The target is an antibiotic biosynthesis monooxygenase from Chloroflexota, or possibly one domain of it, with this sequence: MEVVMYIFQVHHYIKPESVEAYKSATLENALKTRLEPGVLRFEFFQDTADPTHFSLFEVYADMAARDAHLETEHFLKWKDVYLATQARKGEGHEFIAIYPEEGEWKKV

The binder is a nanobody of 116 residues, which starts as: EVQLVESGGGLVQPGRSLTLSCAASGFTSGNSPMGWYRQAPGKQRELVAAIEGSPTAYADSVKGRFTISRDNAKNSIYLQMNSLRPEDTALYYCAAADFASGVQYWGQGTQVTVSS

The site on the target includes a helical stretch carrying Glu28, Leu31, Lys32, Arg34 and Leu35, a loop from Glu36 to Val39, and the strand residues Leu40 and Arg41. Glu73, Lys77 and the tail from Trp105 to Val108 complete it.

Every structure described here is computed, and every gain, loss or neutral effect is an estimate rather than a measurement. Each candidate makes changes to the working design, the best nanobody so far, and is compared with it. Residues are numbered sequentially along each chain, without an antibody scheme.

Would you keep or drop a candidate that changes proline 33 to tyrosine?

Drop it; predicted binding suffers. The change replaces a small, rigid ring in CDR1 with a large aromatic one. Neither version can be placed reliably on the target, so contacts cannot explain the decline.

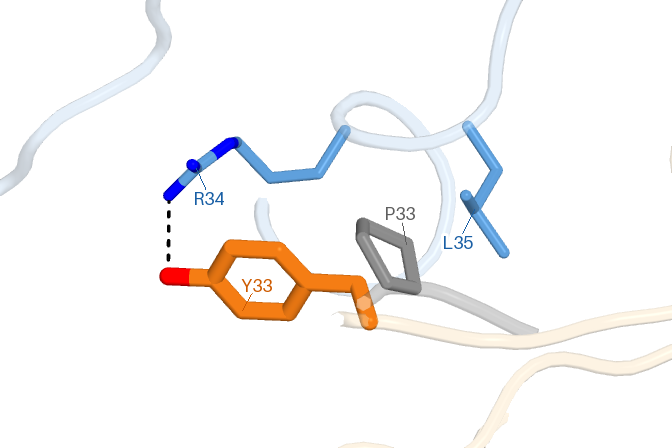
Proline 33 to tyrosine near target Arg34 and Leu35, with the old side chain gray, the new one orange and target residues blue. These views use one predicted model apiece and draw its polar contacts as dashes; the text counts only contacts that most of the models share.

Would alanine 97 to methionine, with phenylalanine 99 to leucine, make the binder better?

Probably not; it looks worse in the prediction. Both CDR3 positions stay hydrophobic, one growing longer and the other losing its aromatic ring. The binder's placement remains uncertain, and neither change can be singled out.

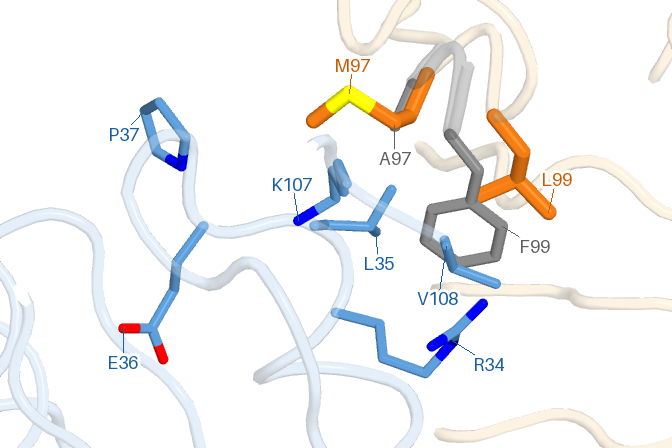
Alanine 97 to methionine and phenylalanine 99 to leucine near target Arg34 to Pro37, with the old binder laid onto the new pose.

Can I order alanine 97 to isoleucine, with phenylalanine 99 to tyrosine, without worrying about losing binding?

No, binding is expected to drop. This time CDR3 gains a branched hydrocarbon and a ring hydroxyl. Again there is no dependable interface to interpret, and the start remains the working design.

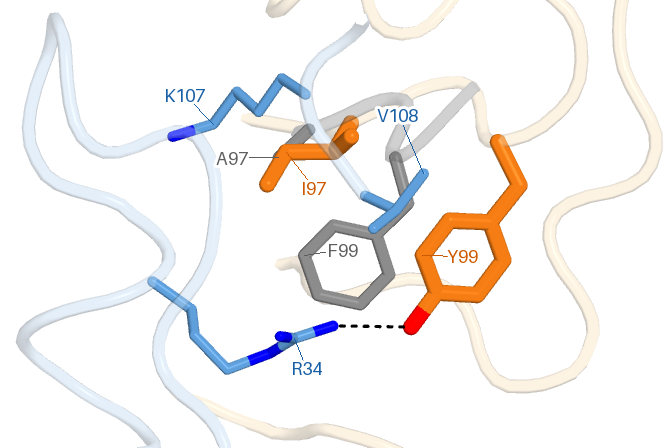
Alanine 97 to isoleucine and phenylalanine 99 to tyrosine near target Arg34, Lys107 and Val108, with the old binder laid onto the new pose.

Would alanine 97 to lysine, with glycine 102 to histidine, disrupt binding to the target?

No, the pair greatly enhances predicted binding, and the nanobody now takes up a well-defined position. In CDR3, Lys97 hydrogen bonds to the target backbone at Arg34, Glu36 and Val39. A lysine's charged tip suits the carbonyl oxygens left exposed where a helix ends. Binder His102 hydrogen bonds to the backbone of target Leu40 and rests against Leu40 and Trp105. This candidate alone cannot divide the credit, and both changes enter the working design.

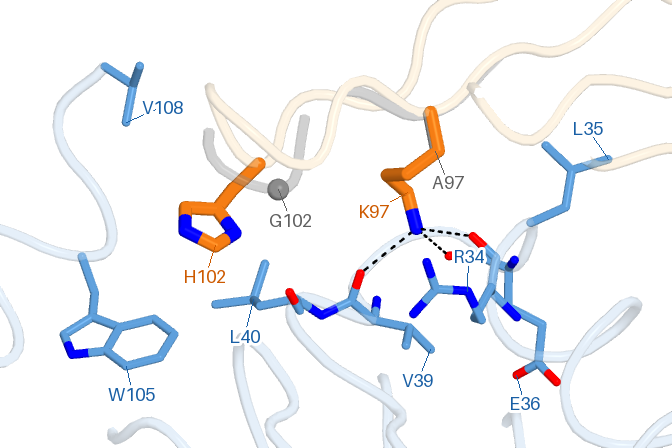
Alanine 97 to lysine and glycine 102 to histidine near target Arg34, Glu36, Val39, Leu40 and Trp105, with the old binder laid onto the new pose.

Would you keep or drop proline 55 to glutamate, combined with glutamine 104 to asparagine?

Drop it; modelled binding suffers badly. Pro55 in CDR2 lies against target Leu31, while Gln104 in CDR3 touches target Leu35 and hydrogen bonds to its backbone. After the changes, the binder has no reliable placement. A charge beside a leucine may be costly, as may a shorter amide.

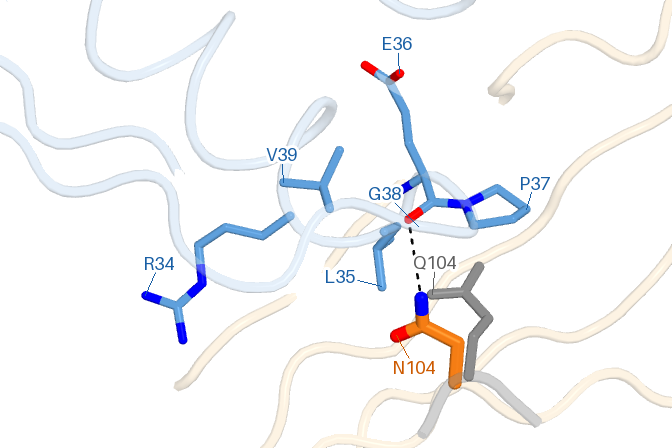
Glutamine 104 to asparagine beside the target stretch from Arg34 to Val39.

Would histidine 102 to glycine make the binder better?

Probably, yes; predicted binding improves. Glycine gives up the hydrogen bond to target Leu40 and only grazes Leu40 and Trp105, so the contacts do not explain the gain. Perhaps CDR3 benefits from glycine's flexibility. This becomes the working design, and since it differs from the start only by Lys97, the lysine earns credit for the earlier advance.

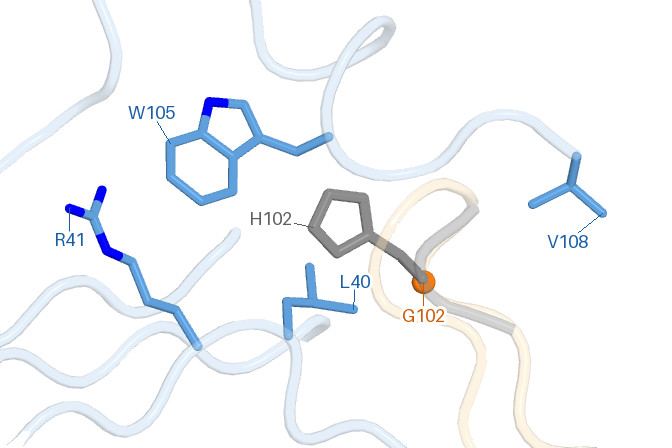
Histidine 102 to glycine near target Leu40, Arg41, Trp105 and Val108.

Can I order phenylalanine 99 to isoleucine, with glutamine 104 to leucine, without risking binding?

No, computed binding falls steeply. Binder Phe99 lies against target Arg34 and Leu40, which isoleucine hardly reaches. Leucine at 104 preserves contact with target Leu35 and Pro37 but cannot make glutamine's hydrogen bond. Binder Ala95 also loses touch with Leu35. Any of these losses could contribute.

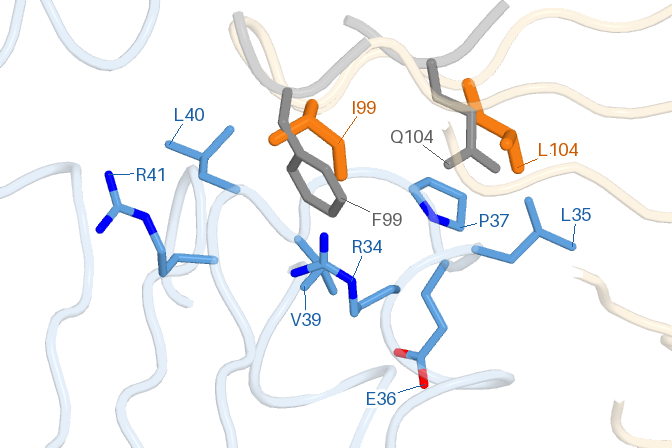
Phenylalanine 99 to isoleucine and glutamine 104 to leucine near target Arg34, Leu35, Pro37 and Leu40.

Would alanine 57 to methionine disrupt binding to the target?

Yes, predicted binding is severely disrupted. Ala57 in CDR2 sits against target Leu31 and Lys32. Methionine keeps those neighbors and reaches target Glu28, while binder Pro33 and Glu52 gain contact with target Leu35 and Leu31, respectively. The added contacts do not account for the loss, though the longer side chain may crowd a close fit against the helix.

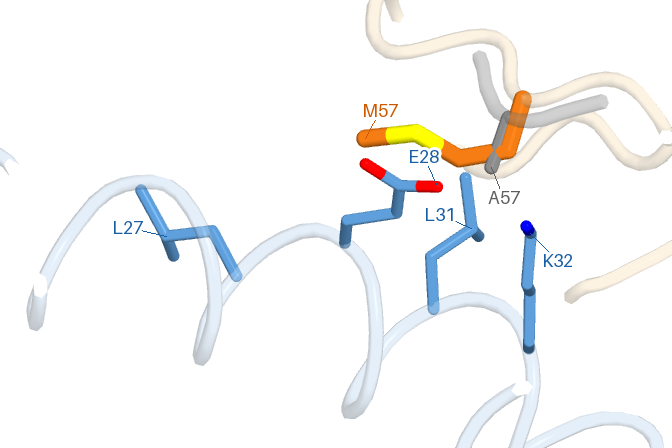
Alanine 57 to methionine near target Leu27, Glu28, Leu31 and Lys32.

Would you keep or drop phenylalanine 99 to arginine, paired with glutamine 104 to asparagine?

Drop it; binding is predicted to suffer greatly. Arginine replaces aromatic packing with a positive charge close to target Arg34, where repulsion is likely. Asparagine retains the hydrogen bond to target Leu35 and the contact with Pro37, but no longer packs against Leu35. Hydrogen bonds from binder Tyr37 to target Leu35 and from binder Lys97 to target Arg34 also disappear, although Lys97 gains contact with Leu35.

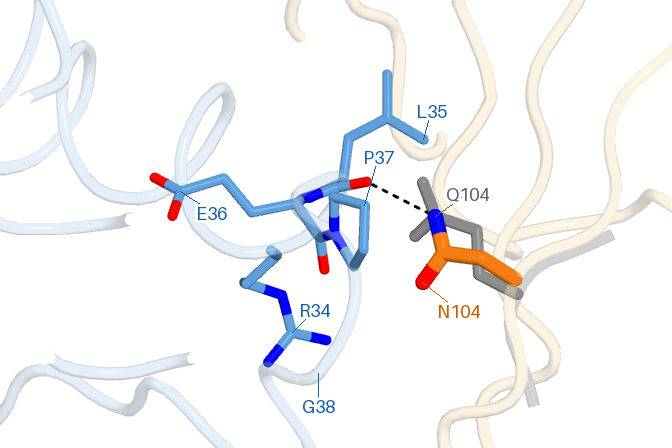
Glutamine 104 to asparagine beside target Arg34 through Gly38.

Would serine 101 to glutamate, with glycine 102 to phenylalanine, make the binder better?

Probably not; the prediction looks far worse. Ser101 in CDR3 shares a main-chain hydrogen bond with target Lys107, a residue the glutamate scarcely meets. Phenylalanine settles against target Leu40, Glu104 and Trp105, while binder Gln104 loses contact with target Pro37. Bulk at 102 may displace the loop, which would fit glycine's advantage over histidine, but the glutamate could also be responsible.

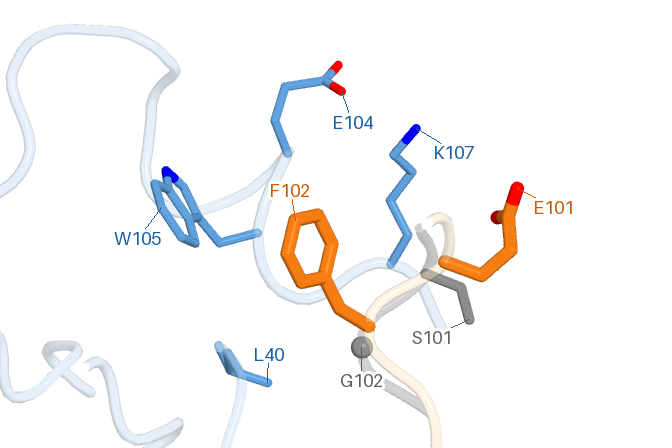
Serine 101 to glutamate and glycine 102 to phenylalanine near target Leu40, Glu104, Trp105 and Lys107.

Can I order glutamate 52 to isoleucine, with lysine 97 to methionine, without worrying about losing binding?

No, a large drop is expected. Glu52 in CDR2 forms a salt bridge with target Arg34, and binder Lys97 donates hydrogen bonds to the target backbone. The hydrophobic replacements can do neither job, and the binder's position becomes uncertain. Either loss might be enough.

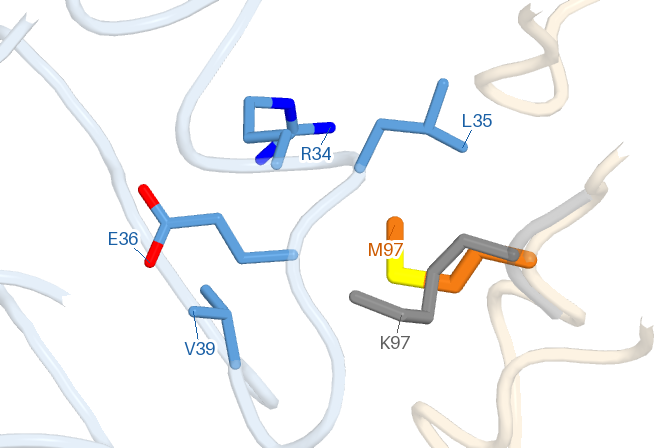
Lysine 97 to methionine near target Arg34, Leu35, Glu36 and Val39, with the candidate laid onto the earlier design's pose.

Would glycine 35 to valine, with glutamine 104 to asparagine, disrupt binding?

Yes, modelled binding is heavily disrupted, and no trustworthy arrangement remains. Gly35 in CDR1 only brushes target Leu35, yet there may be too little room for a branched side chain. The other change shortens the binder glutamine that meets target Leu35 and Pro37. Asparagine keeps appearing in poor candidates, but never alone, so its own cost is unknown.

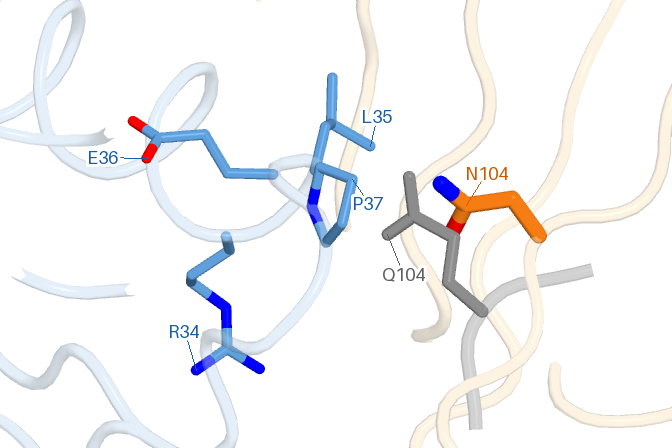
Glutamine 104 to asparagine near target Arg34, Leu35, Glu36 and Pro37.

Would you keep or drop proline 55 to leucine, together with serine 101 to arginine?

Keep it; predicted binding improves. Leucine in CDR2 makes less contact with target Leu31 than proline does, while binder Glu52 now reaches that residue. Arginine in CDR3 preserves the main-chain hydrogen bond with target Lys107. Elsewhere, binder Asp60 is no longer near the like-charged target Glu28, and binder Gln104 leaves target Pro37. These shifts offer no clear cause, and both changes join the working design.

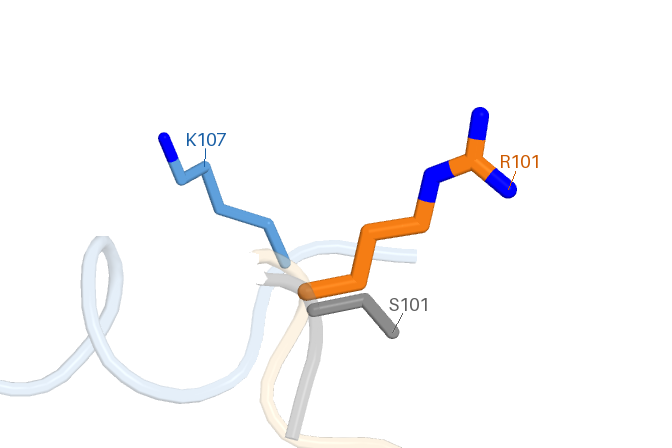
Serine 101 to arginine beside target Lys107.

Would proline 33 to phenylalanine, with valine 103 to isoleucine, make the binder better?

Probably not; computed binding looks much worse. Pro33 in CDR1 lightly touches target Arg34 and Leu35, and Val103 in CDR3 rests on target Val108. With both enlarged, the binder cannot be placed with confidence. Crowding at 33 would agree with the earlier tyrosine result, though the isoleucine may share the blame.

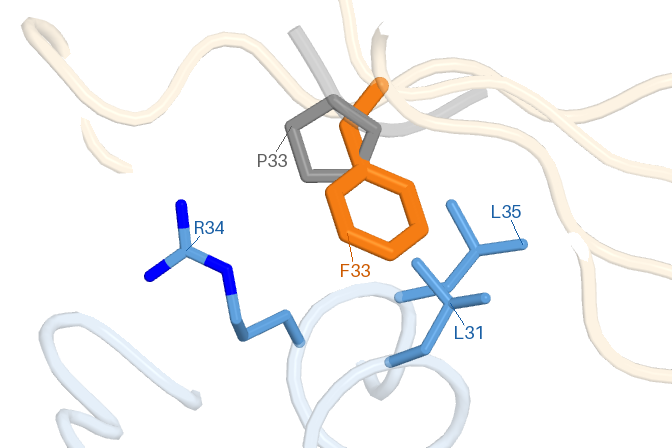
Proline 33 to phenylalanine near target Leu31, Arg34 and Leu35.

Can I safely order lysine 97 to threonine, with phenylalanine 99 to arginine?

No, binding is expected to drop sharply. The shorter threonine hydrogen bonds to the backbone of target Leu35, in place of lysine's bonds to Glu36 and Val39. Arginine bonds to the backbone of target Leu40 but again brings positive charge beside Arg34. Binder Tyr37 and Arg101 lose their hydrogen bonds to the target, and binder Ala95 leaves Leu35. The new bonds apparently do not compensate.

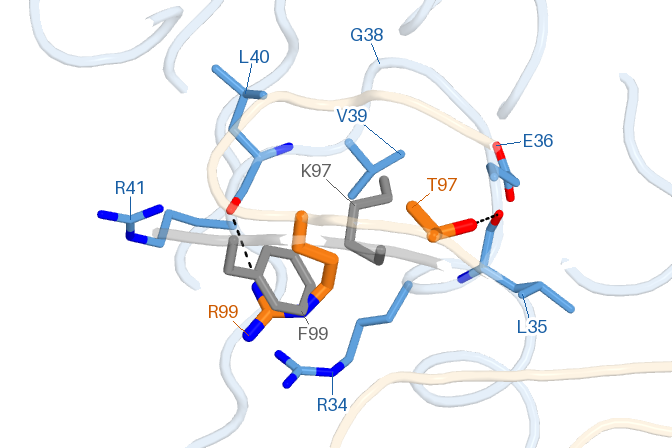
Lysine 97 to threonine and phenylalanine 99 to arginine near target Arg34, Leu35, Glu36, Val39 and Leu40.

Would glutamate 52 to serine, with arginine 101 to tyrosine, disrupt binding to the target?

Yes, the predicted disruption is large, and the binder's placement becomes unreliable. Serine is short and uncharged, so it cannot reproduce the salt bridge to target Arg34 and offers less surface to Leu31. Tyrosine could in principle keep the main-chain bond to target Lys107. Position 52 is therefore the likelier cause, although it is not tested alone.

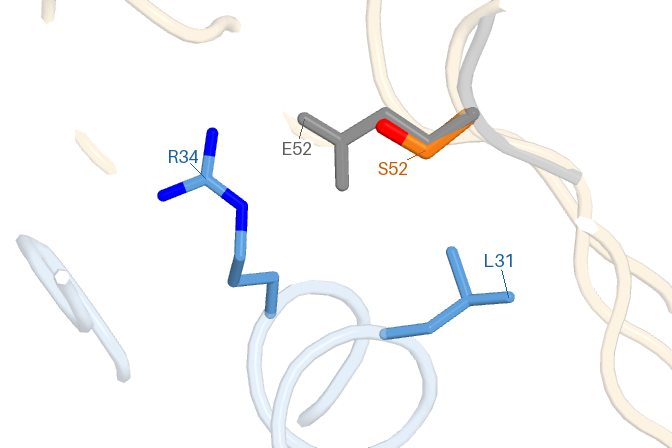
Glutamate 52 to serine near target Leu31 and Arg34, with the candidate laid onto the earlier design's pose.

Would you keep or drop methionine 34 to lysine?

Either way; predicted binding hardly shifts. Both side chains leave this CDR1 position in only glancing contact with target Leu35, which may explain the indifference. Binder Asp60 comes near target Glu28 again without an evident penalty. The working design retains methionine.

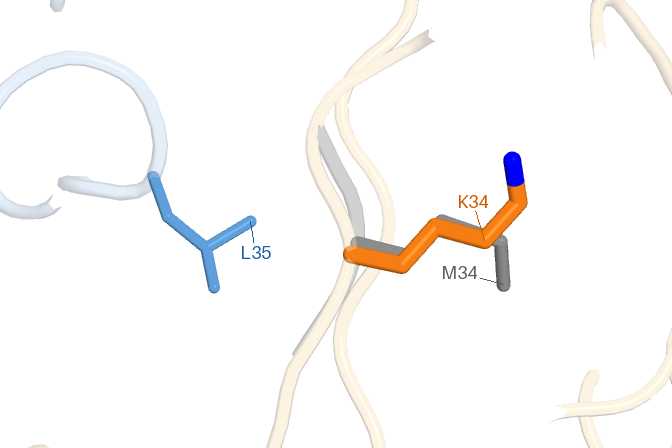
Methionine 34 to lysine near target Leu35.

Would alanine 50 to tyrosine make the binder better?

Probably not; it looks far worse in the model. Ala50 in CDR2 sits against target Leu31, and with tyrosine there the binder has no dependable position. The large ring probably cannot fit where a methyl group meets the helix, echoing the result at position 57.

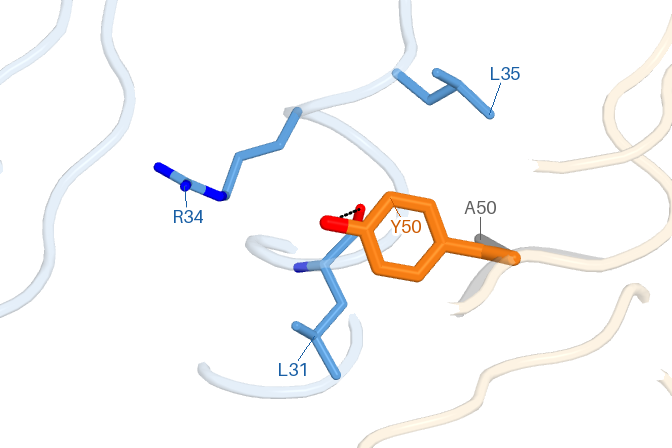
Alanine 50 to tyrosine near target Leu31, Arg34 and Leu35.

The best design overall carries proline 55 to leucine, alanine 97 to lysine and serine 101 to arginine. It has a confidently modelled interface and is predicted to bind far better than the start. Its sequence is: EVQLVESGGGLVQPGRSLTLSCAASGFTSGNSPMGWYRQAPGKQRELVAAIEGSLTAYADSVKGRFTISRDNAKNSIYLQMNSLRPEDTALYYCAAKDFARGVQYWGQGTQVTVSS

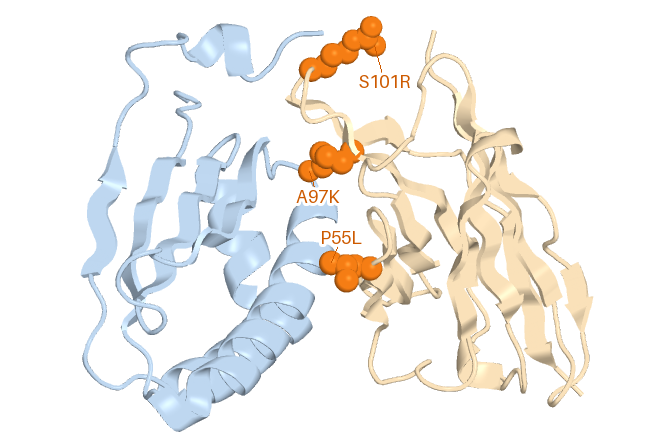
The whole final complex, with the target pale blue, the binder pale orange and side chains that differ from the start as orange spheres.

Against this target, the predictions most clearly favor lysine at binder position 97, long enough to donate hydrogen bonds to the backbone of target Glu36 and Val39. They also favor small residues at binder positions 50 and 57, against target Leu31, and glycine at 102. Evidence from paired changes supports an acidic Glu52 and an aromatic Phe99 around target Arg34, and Gln104 for bonding to the backbone of target Leu35. Binder Leu55 and Arg101 are favored as a pair, with the latter's main chain holding target Lys107.

The nanobody framework also contributes in the model, though no candidate varies these residues. Its Tyr37, Leu47 and Trp106 meet target Leu35, Lys32 and Pro37, respectively, while its Asp60 and Lys63 form salt bridges with target Lys77 and Glu28.

The predictions disfavor bulky side chains at binder positions 33, 50, 57 and 102, and candidates that put positive charge at 99 or remove the charges at 52 and 97. They favor a close fit to the helix and well-placed hydrogen bonds over simply touching more of the target.